# Mutations in a minibinder against a bacterial GIY-YIG domain-containing protein

The target was a bacterial GIY-YIG domain-containing protein.

Target sequence: MFFYVYILLSLKNGSLYIGFTTDLRKRFKQHNNGESEATKSFRPYTLIHYEAFLSEKDAKNREEYLKSGYGRRTIKKLLQNYLK

Starting minibinder sequence: QIIKDFVEKTFPKFEVLGEVELDGFQAYLGEQKKTGSYALVFFVLDPEAEIPTEKETMAILKKMIAEAKAQ

Predicted structure:
Amino acid sequence: MFFYVYILLSLKNGSLYIGFTTDLRKRFKQHNNGESEATKSFRPYTLIHYEAFLSEKDAKNREEYLKSGYGRRTIKKLLQNYLK
Amino acid sequence: QIIKDFVEKTFPKFEVLGEVELDGFQAYLGEQKKTGSYALVFFVLDPEAEIPTEKETMAILKKMIAEAKAQ
């Protein structure tokens, strides 16, 4: 069983969404189907990056880090060419 | 390499052990040195590619671990 941390990019406004799930395919469809309040207004989103962990603790720690202000700035800085 | 730099700069004590290009993805195998746990890191190259299933992901993980240990 895998624990996923993923990064979505809004094609509407360029915003990033960082999430955690145990079923990445289902969760990605939920976001683009408007089933998440956090993402429905800026659909569609594209998946740009994800990580699969065997440890739930490692995945949750990763999610927390990436969601931090430092983590978000680092994502934009290092993935800038991919995102733009 | 951008993906490796991203992992190393944002993933403390995580060692990249290998990489492979899949259909629409660039994948990296890494080990969290604090716990010894493995993780796969995927960079999406083709946004229309299907996300691997859990079974496919496990197969990728096992193959990359075996290749890393054979070196």

All structures and binding outcomes described here were computational predictions, and none was measured.

## Ile2 to Val

Changing binder Ile2 to Val was predicted to be tolerated, with binding much like that of the starting design. Ile2, in the first helix, only grazed target Leu78, and valine did the same. Removing one carbon from so peripheral a side chain probably changed little buried surface. The starting design remained the current lead.

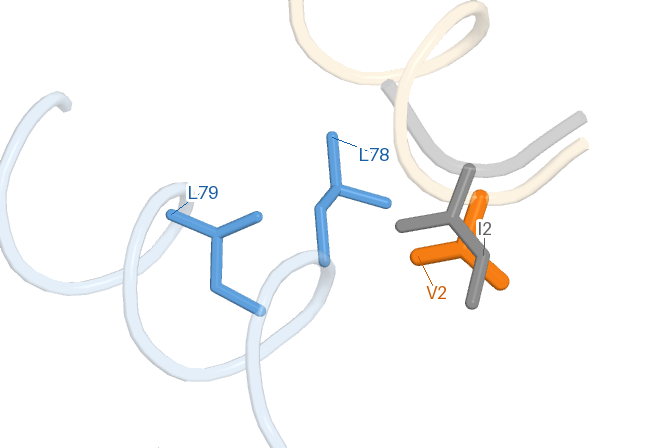
Binder Ile2 to Val, with the old side chain in gray, the new one in orange, and target Leu78 and Leu79 in blue. These views use one predicted model apiece and draw its polar contacts as dashes; the discussion ignores those that don't recur across predictions.

## Phe6 to Trp

The mutation of binder Phe6 to Trp was predicted to strengthen binding. From the first helix, phenylalanine had rested against target His49, Ile75, Leu78 and Leu79. Tryptophan kept His49 and Leu78, exchanged the others for Leu66 and Thr74, and formed a hydrogen bond to the Thr74 backbone. Target Leu78 also gained a contact with binder Phe43 and lost one with binder Lys9.

An indole is larger than a phenyl ring and carries an NH donor, so it may have suited a hydrophobic patch with a backbone carbonyl within reach. This design became the current lead.

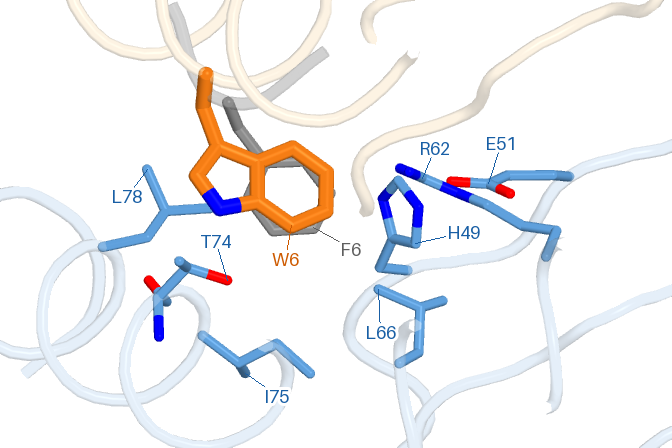
Binder Phe6 to Trp among target His49, Glu51, Arg62, Leu66, Thr74, Ile75 and Leu78.

## Phe11 to Val

Weaker binding was predicted when binder Phe11 was changed to Val. In the loop after the first helix, the aromatic ring had lain across target Glu51, Phe53 and Arg62, whereas valine reached only Arg62. Elsewhere, the hydrogen bond from the binder Ile51 backbone to target Arg25 disappeared. The short, branched side chain probably could not span this surface, and the current lead kept Phe11.

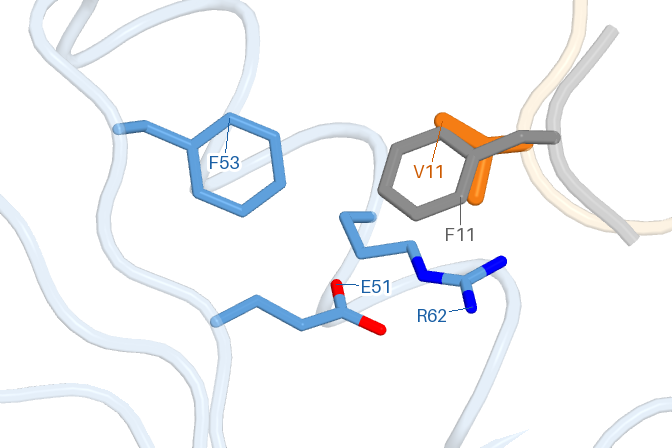
Binder Phe11 to Val beside target Glu51, Phe53 and Arg62.

## Thr57 to Lys

Binder Thr57 to Lys was predicted to be neutral. Threonine, in the second helix, had touched target Phe2. The longer lysine retained that contact and reached target Tyr4, forming a hydrogen bond with it. Binder Glu54 also bonded to Tyr4, while binder Thr35 and Val44 met target Asp58 and Tyr50, respectively.

These additions brought no clear benefit, perhaps because ordering a flexible side chain and displacing water offset them. The mutation was not kept.

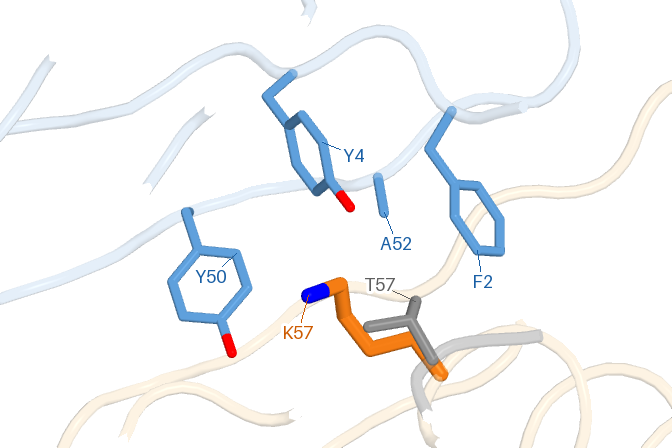
Binder Thr57 to Lys with target Phe2, Tyr4, Tyr50 and Ala52.

## Leu40 to Pro

The design carrying binder Leu40 to Pro was predicted to bind far more weakly than the current lead. Leu40 lay in the third strand, its backbone hydrogen bonded to that of target Ala52. Proline preserved a backbone bond and added contact with Ala52, while binder Thr10 lost touch with target Thr74.

Those small changes did not explain so large a penalty. Proline lacks an amide hydrogen and restricts backbone angles, so a plausible inference was strain in a strand that paired directly with the target. Leu40 stayed.

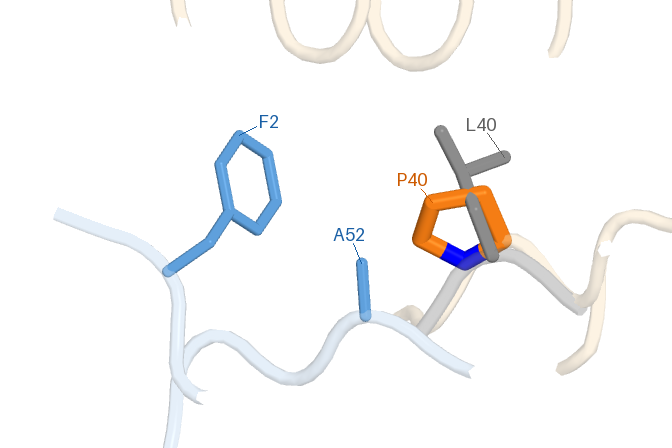
Binder Leu40 to Pro near target Phe2 and Ala52.

## Gln1 to Ser

At the binder's N terminus, Gln1 to Ser was predicted to be advantageous. Neither residue made a persistent contact with the target, so the interface offered no direct explanation. Serine often caps the start of a helix and might have helped in that way, although this was conjecture. The design, carrying Ser1 and Trp6, became the current lead.

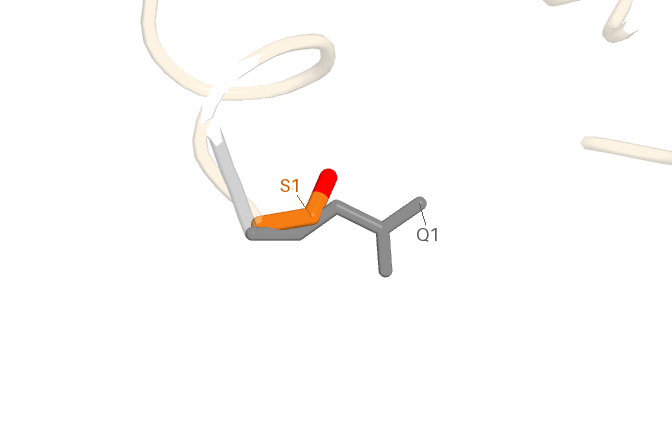
Binder Gln1 to Ser, with no target residue near enough to be shown.

## Met58 to Asp

Predicted binding was essentially unchanged by binder Met58 to Asp. Both side chains reached from the second helix to target Phe2. Burying a carboxylate is usually costly, so this tolerance suggested a position partly open to solvent. The current lead retained methionine.

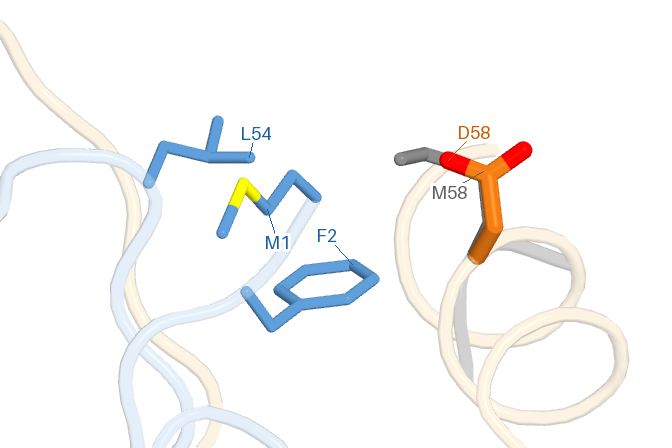
Binder Met58 to Asp alongside target Met1, Phe2 and Leu54.

## Trp6 to Asp

Mutating binder Trp6 to Asp was predicted to be tolerated. Aspartate gave up the indole's contacts with target His49, Leu66 and Thr74, including the hydrogen bond, and merely brushed Leu78. Binder Thr10 lost its side-chain bond to target Arg62 and its contact with Tyr65, and binder Phe11 left target Glu51. In exchange, binder Thr10, Pro12 and Phe14 met target Ile75, Tyr65 and Phe53, respectively.

This rearrangement may have compensated for the missing ring. Although tryptophan had improved on phenylalanine, a large aromatic residue was apparently not essential here. The current lead kept Trp6.

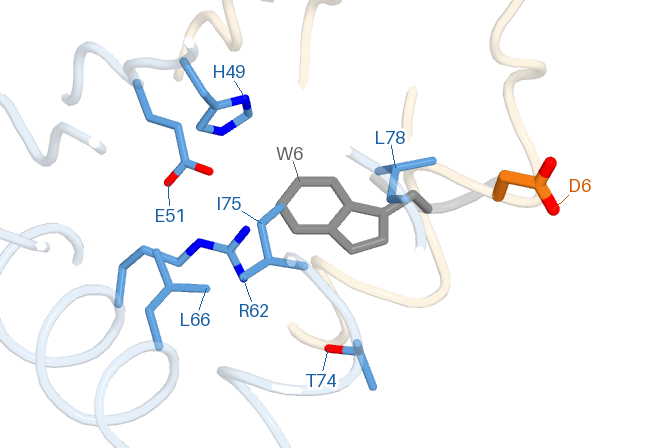
Binder Trp6 to Asp amid target residues including His49, Leu66, Thr74 and Leu78.

## Thr53 to Asp

Binder Thr53 to Asp was predicted neither to strengthen nor to weaken binding. Either residue at this loop position only skimmed target Arg25. A new salt bridge to that arginine did appear, but it came from binder Glu56. Exposed ion pairs compete with water, which may explain why it added little. The mutation was not carried forward.

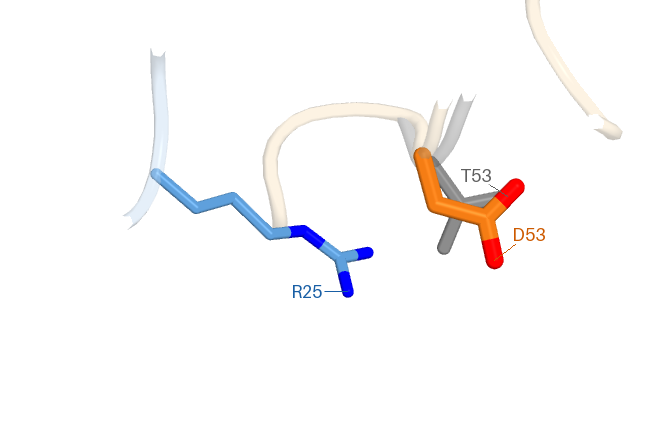
Binder Thr53 to Asp next to target Arg25.

## Val41 to Asn and Thr57 to Tyr

Together, binder Val41 to Asn and Thr57 to Tyr were predicted to be damaging. In the third strand, Asn41 kept valine's contact with target Glu51, added a hydrogen bond to it and touched His49. Tyr57 extended beyond target Phe2 to Tyr4 and Tyr50, hydrogen bonding to the latter. Among the shifts elsewhere, binder Phe14 gained target Phe53 and Asp58, binder Gln32 and Thr35 lost interactions with Asp58, and binder Phe11 lost target Glu51.

Asparagine favors strands less than valine does, and tyrosine adds considerable bulk, but neither mutation was tested alone, so neither could be blamed. Both were dropped.

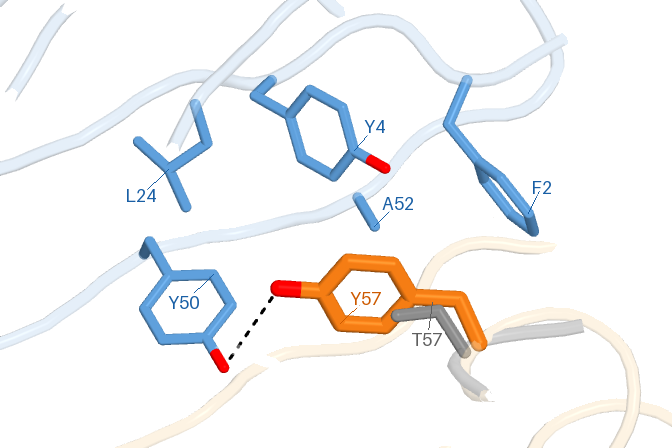
Binder Thr57 to Tyr with target Phe2, Tyr4, Leu24, Tyr50 and Ala52.

## Leu40 to Pro in the Ser1 background

Introduced into the current lead with Ser1 present, binder Leu40 to Pro was again predicted to be severely damaging. Proline still made a backbone bond to target Ala52 and leaned against it. This time the losses were at target Asp58, which gave up its contact with binder Gln32 and its hydrogen bond with binder Thr35. A repeated penalty with different peripheral losses suggested a problem in the strand itself, and leucine was retained.

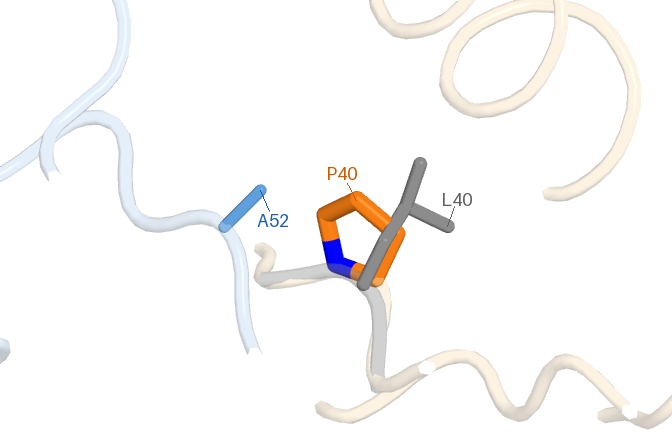
Binder Leu40 to Pro beside target Ala52.

## Leu40 to Arg

Binder Leu40 to Arg was predicted to weaken binding greatly. Whereas leucine had paired through its backbone with target Ala52, the arginine design could not be placed reliably on the target, leaving no new contacts to interpret. A long, charged side chain may have disturbed the hydrophobic packing that supported the strand. The current lead was unchanged.

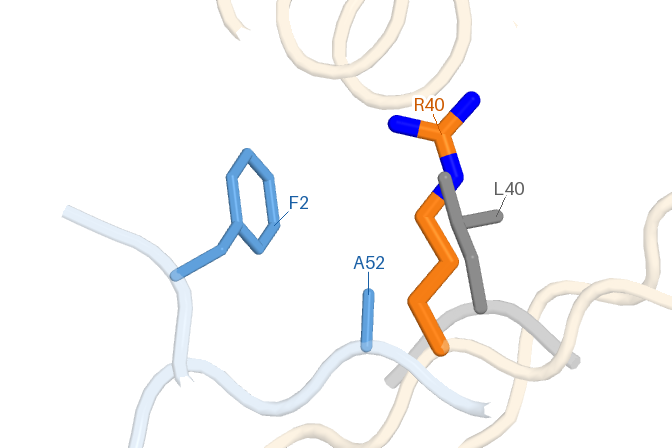
Binder Leu40 to Arg with target Phe2 and Ala52.

## Leu40 to Met

With binder Leu40 changed to Met, predicted binding stayed about level. Methionine preserved the backbone pairing with target Ala52 and added no contact. Taken with proline and arginine, this suggested that the position needed a nonpolar side chain on an ordinary peptide backbone. Methionine offered no clear advantage and was not kept.

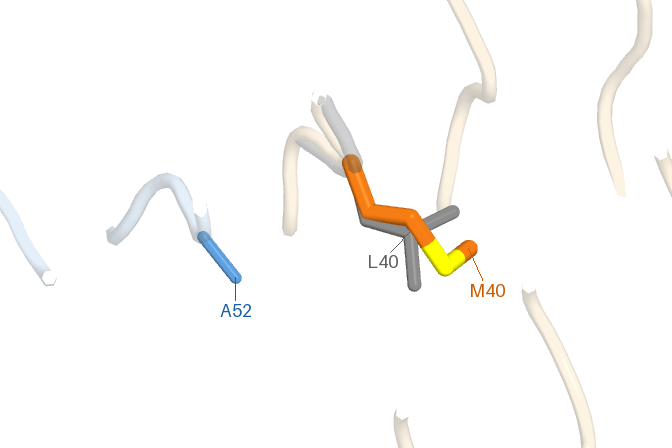
Binder Leu40 to Met next to target Ala52.

## Ile3 to Leu and Phe11 to Met

Combining binder Ile3 to Leu with Phe11 to Met was predicted to strengthen binding. In the first helix, Leu3 lay against target Tyr82 as isoleucine had, and binder Ile2 now joined it. Met11 lost the ring's contact with target Glu51 but held Phe53 and Arg62. Binder Trp6 no longer nestled against target Thr74, though its hydrogen bond remained.

Unlike valine, methionine was long enough to reach target Phe53, which may have mattered. The gain could nevertheless have come from either mutation or both. The pair was carried into the current lead.

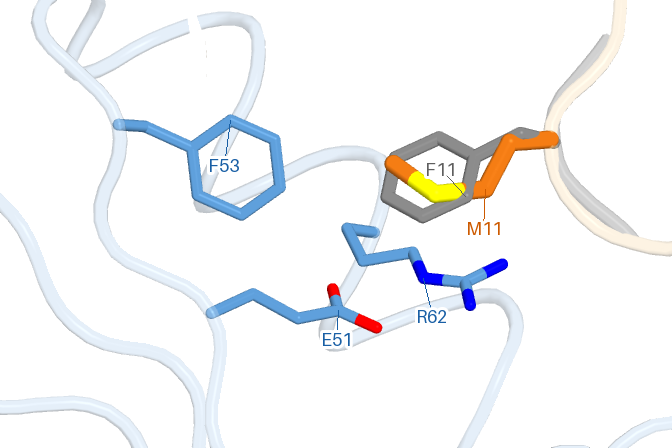
Binder Phe11 to Met beside target Glu51, Phe53 and Arg62.

## Thr35 to Ile and Thr53 to Val

A design with binder Thr35 to Ile and Thr53 to Val, both in loops, was predicted to bind more weakly. Thr35 had touched and hydrogen bonded to target Asp58, which isoleucine scarcely reached. Val53 kept threonine's contact with target Arg25. Elsewhere, binder Gln32 lost target Asp58, and target Thr74 lost its bond to binder Trp6 and its contact with binder Thr10. Some nonpolar contacts appeared, including binder Phe14 with target Phe53.

Removing a hydroxyl partner from a carboxylate was a plausible cost, but the paired mutations left the cause unresolved. Both threonines stayed.

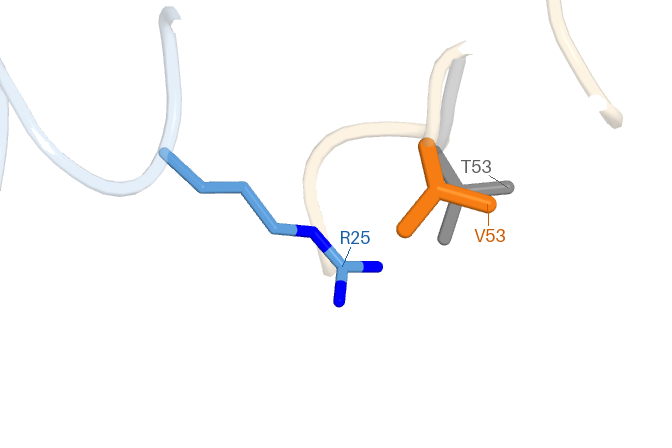
Binder Thr53 to Val near target Arg25.

## Tyr38 to Val

Binder Tyr38 to Val was predicted to be tolerated. Valine, well suited to a strand, maintained the third strand's backbone bond to target Leu54 and added packing there. Binder Phe14 gained target Phe53 and Asp58, while binder Gln32 lost Asp58. The hydrogen bonds from binder Thr35 to target Asp58 and from binder Ile51 to target Arg25 also disappeared, so neither seemed indispensable. The current lead kept Tyr38.

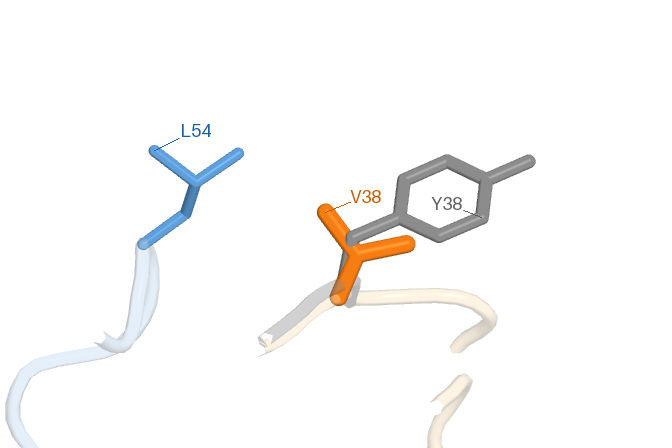
Binder Tyr38 to Val alongside target Leu54.

## The best design and what the target favored

The best design combined Gln1 to Ser, Ile3 to Leu, Phe6 to Trp and Phe11 to Met. It was predicted to bind far better than the starting design, with a confidently modelled interface.

Final sequence: SILKDWVEKTMPKFEVLGEVELDGFQAYLGEQKKTGSYALVFFVLDPEAEIPTEKETMAILKKMIAEAKAQ

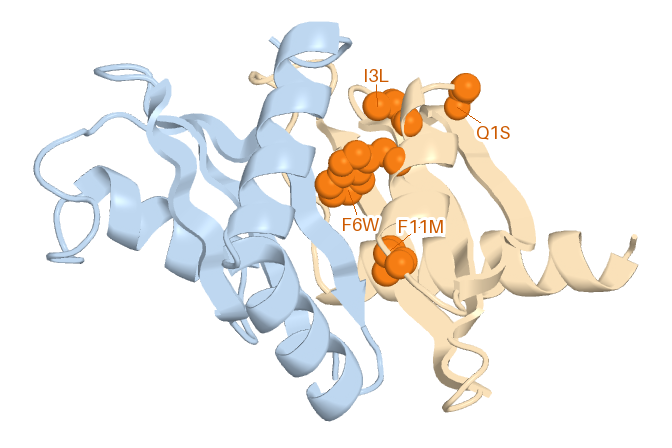
The final complex, with the target in pale blue, the binder in pale orange and side chains differing from the start as orange spheres.

The predictions favored a binder whose third strand paired with the target, joining the backbones of binder residues 38, 40, 42 and 44 to target Leu54, Ala52, Tyr50 and Ile48. Position 40 was the most sensitive one tested, accepting leucine or methionine but not proline or arginine.

Around that strand, the favored contacts were largely hydrophobic. Binder Ile2 and Leu3 met target Tyr82, and the second helix covered target Phe2. Tryptophan was preferred to phenylalanine at binder position 6, near target His49 and Leu78, although aspartate was also accommodated. Position 11 appeared to need a side chain long enough to reach target Phe53, such as methionine or phenylalanine, making valine one to avoid.

Polar links ran from binder Thr10, Thr35 and Glu50 to target Arg62, Asp58 and Arg25, but extra hydrogen bonds or salt bridges did not reliably improve predicted binding. The predictions disfavored the binder combinations Asn41 with Tyr57 and Ile35 with Val53, and above all favored keeping the paired strand and its hydrophobic surroundings intact.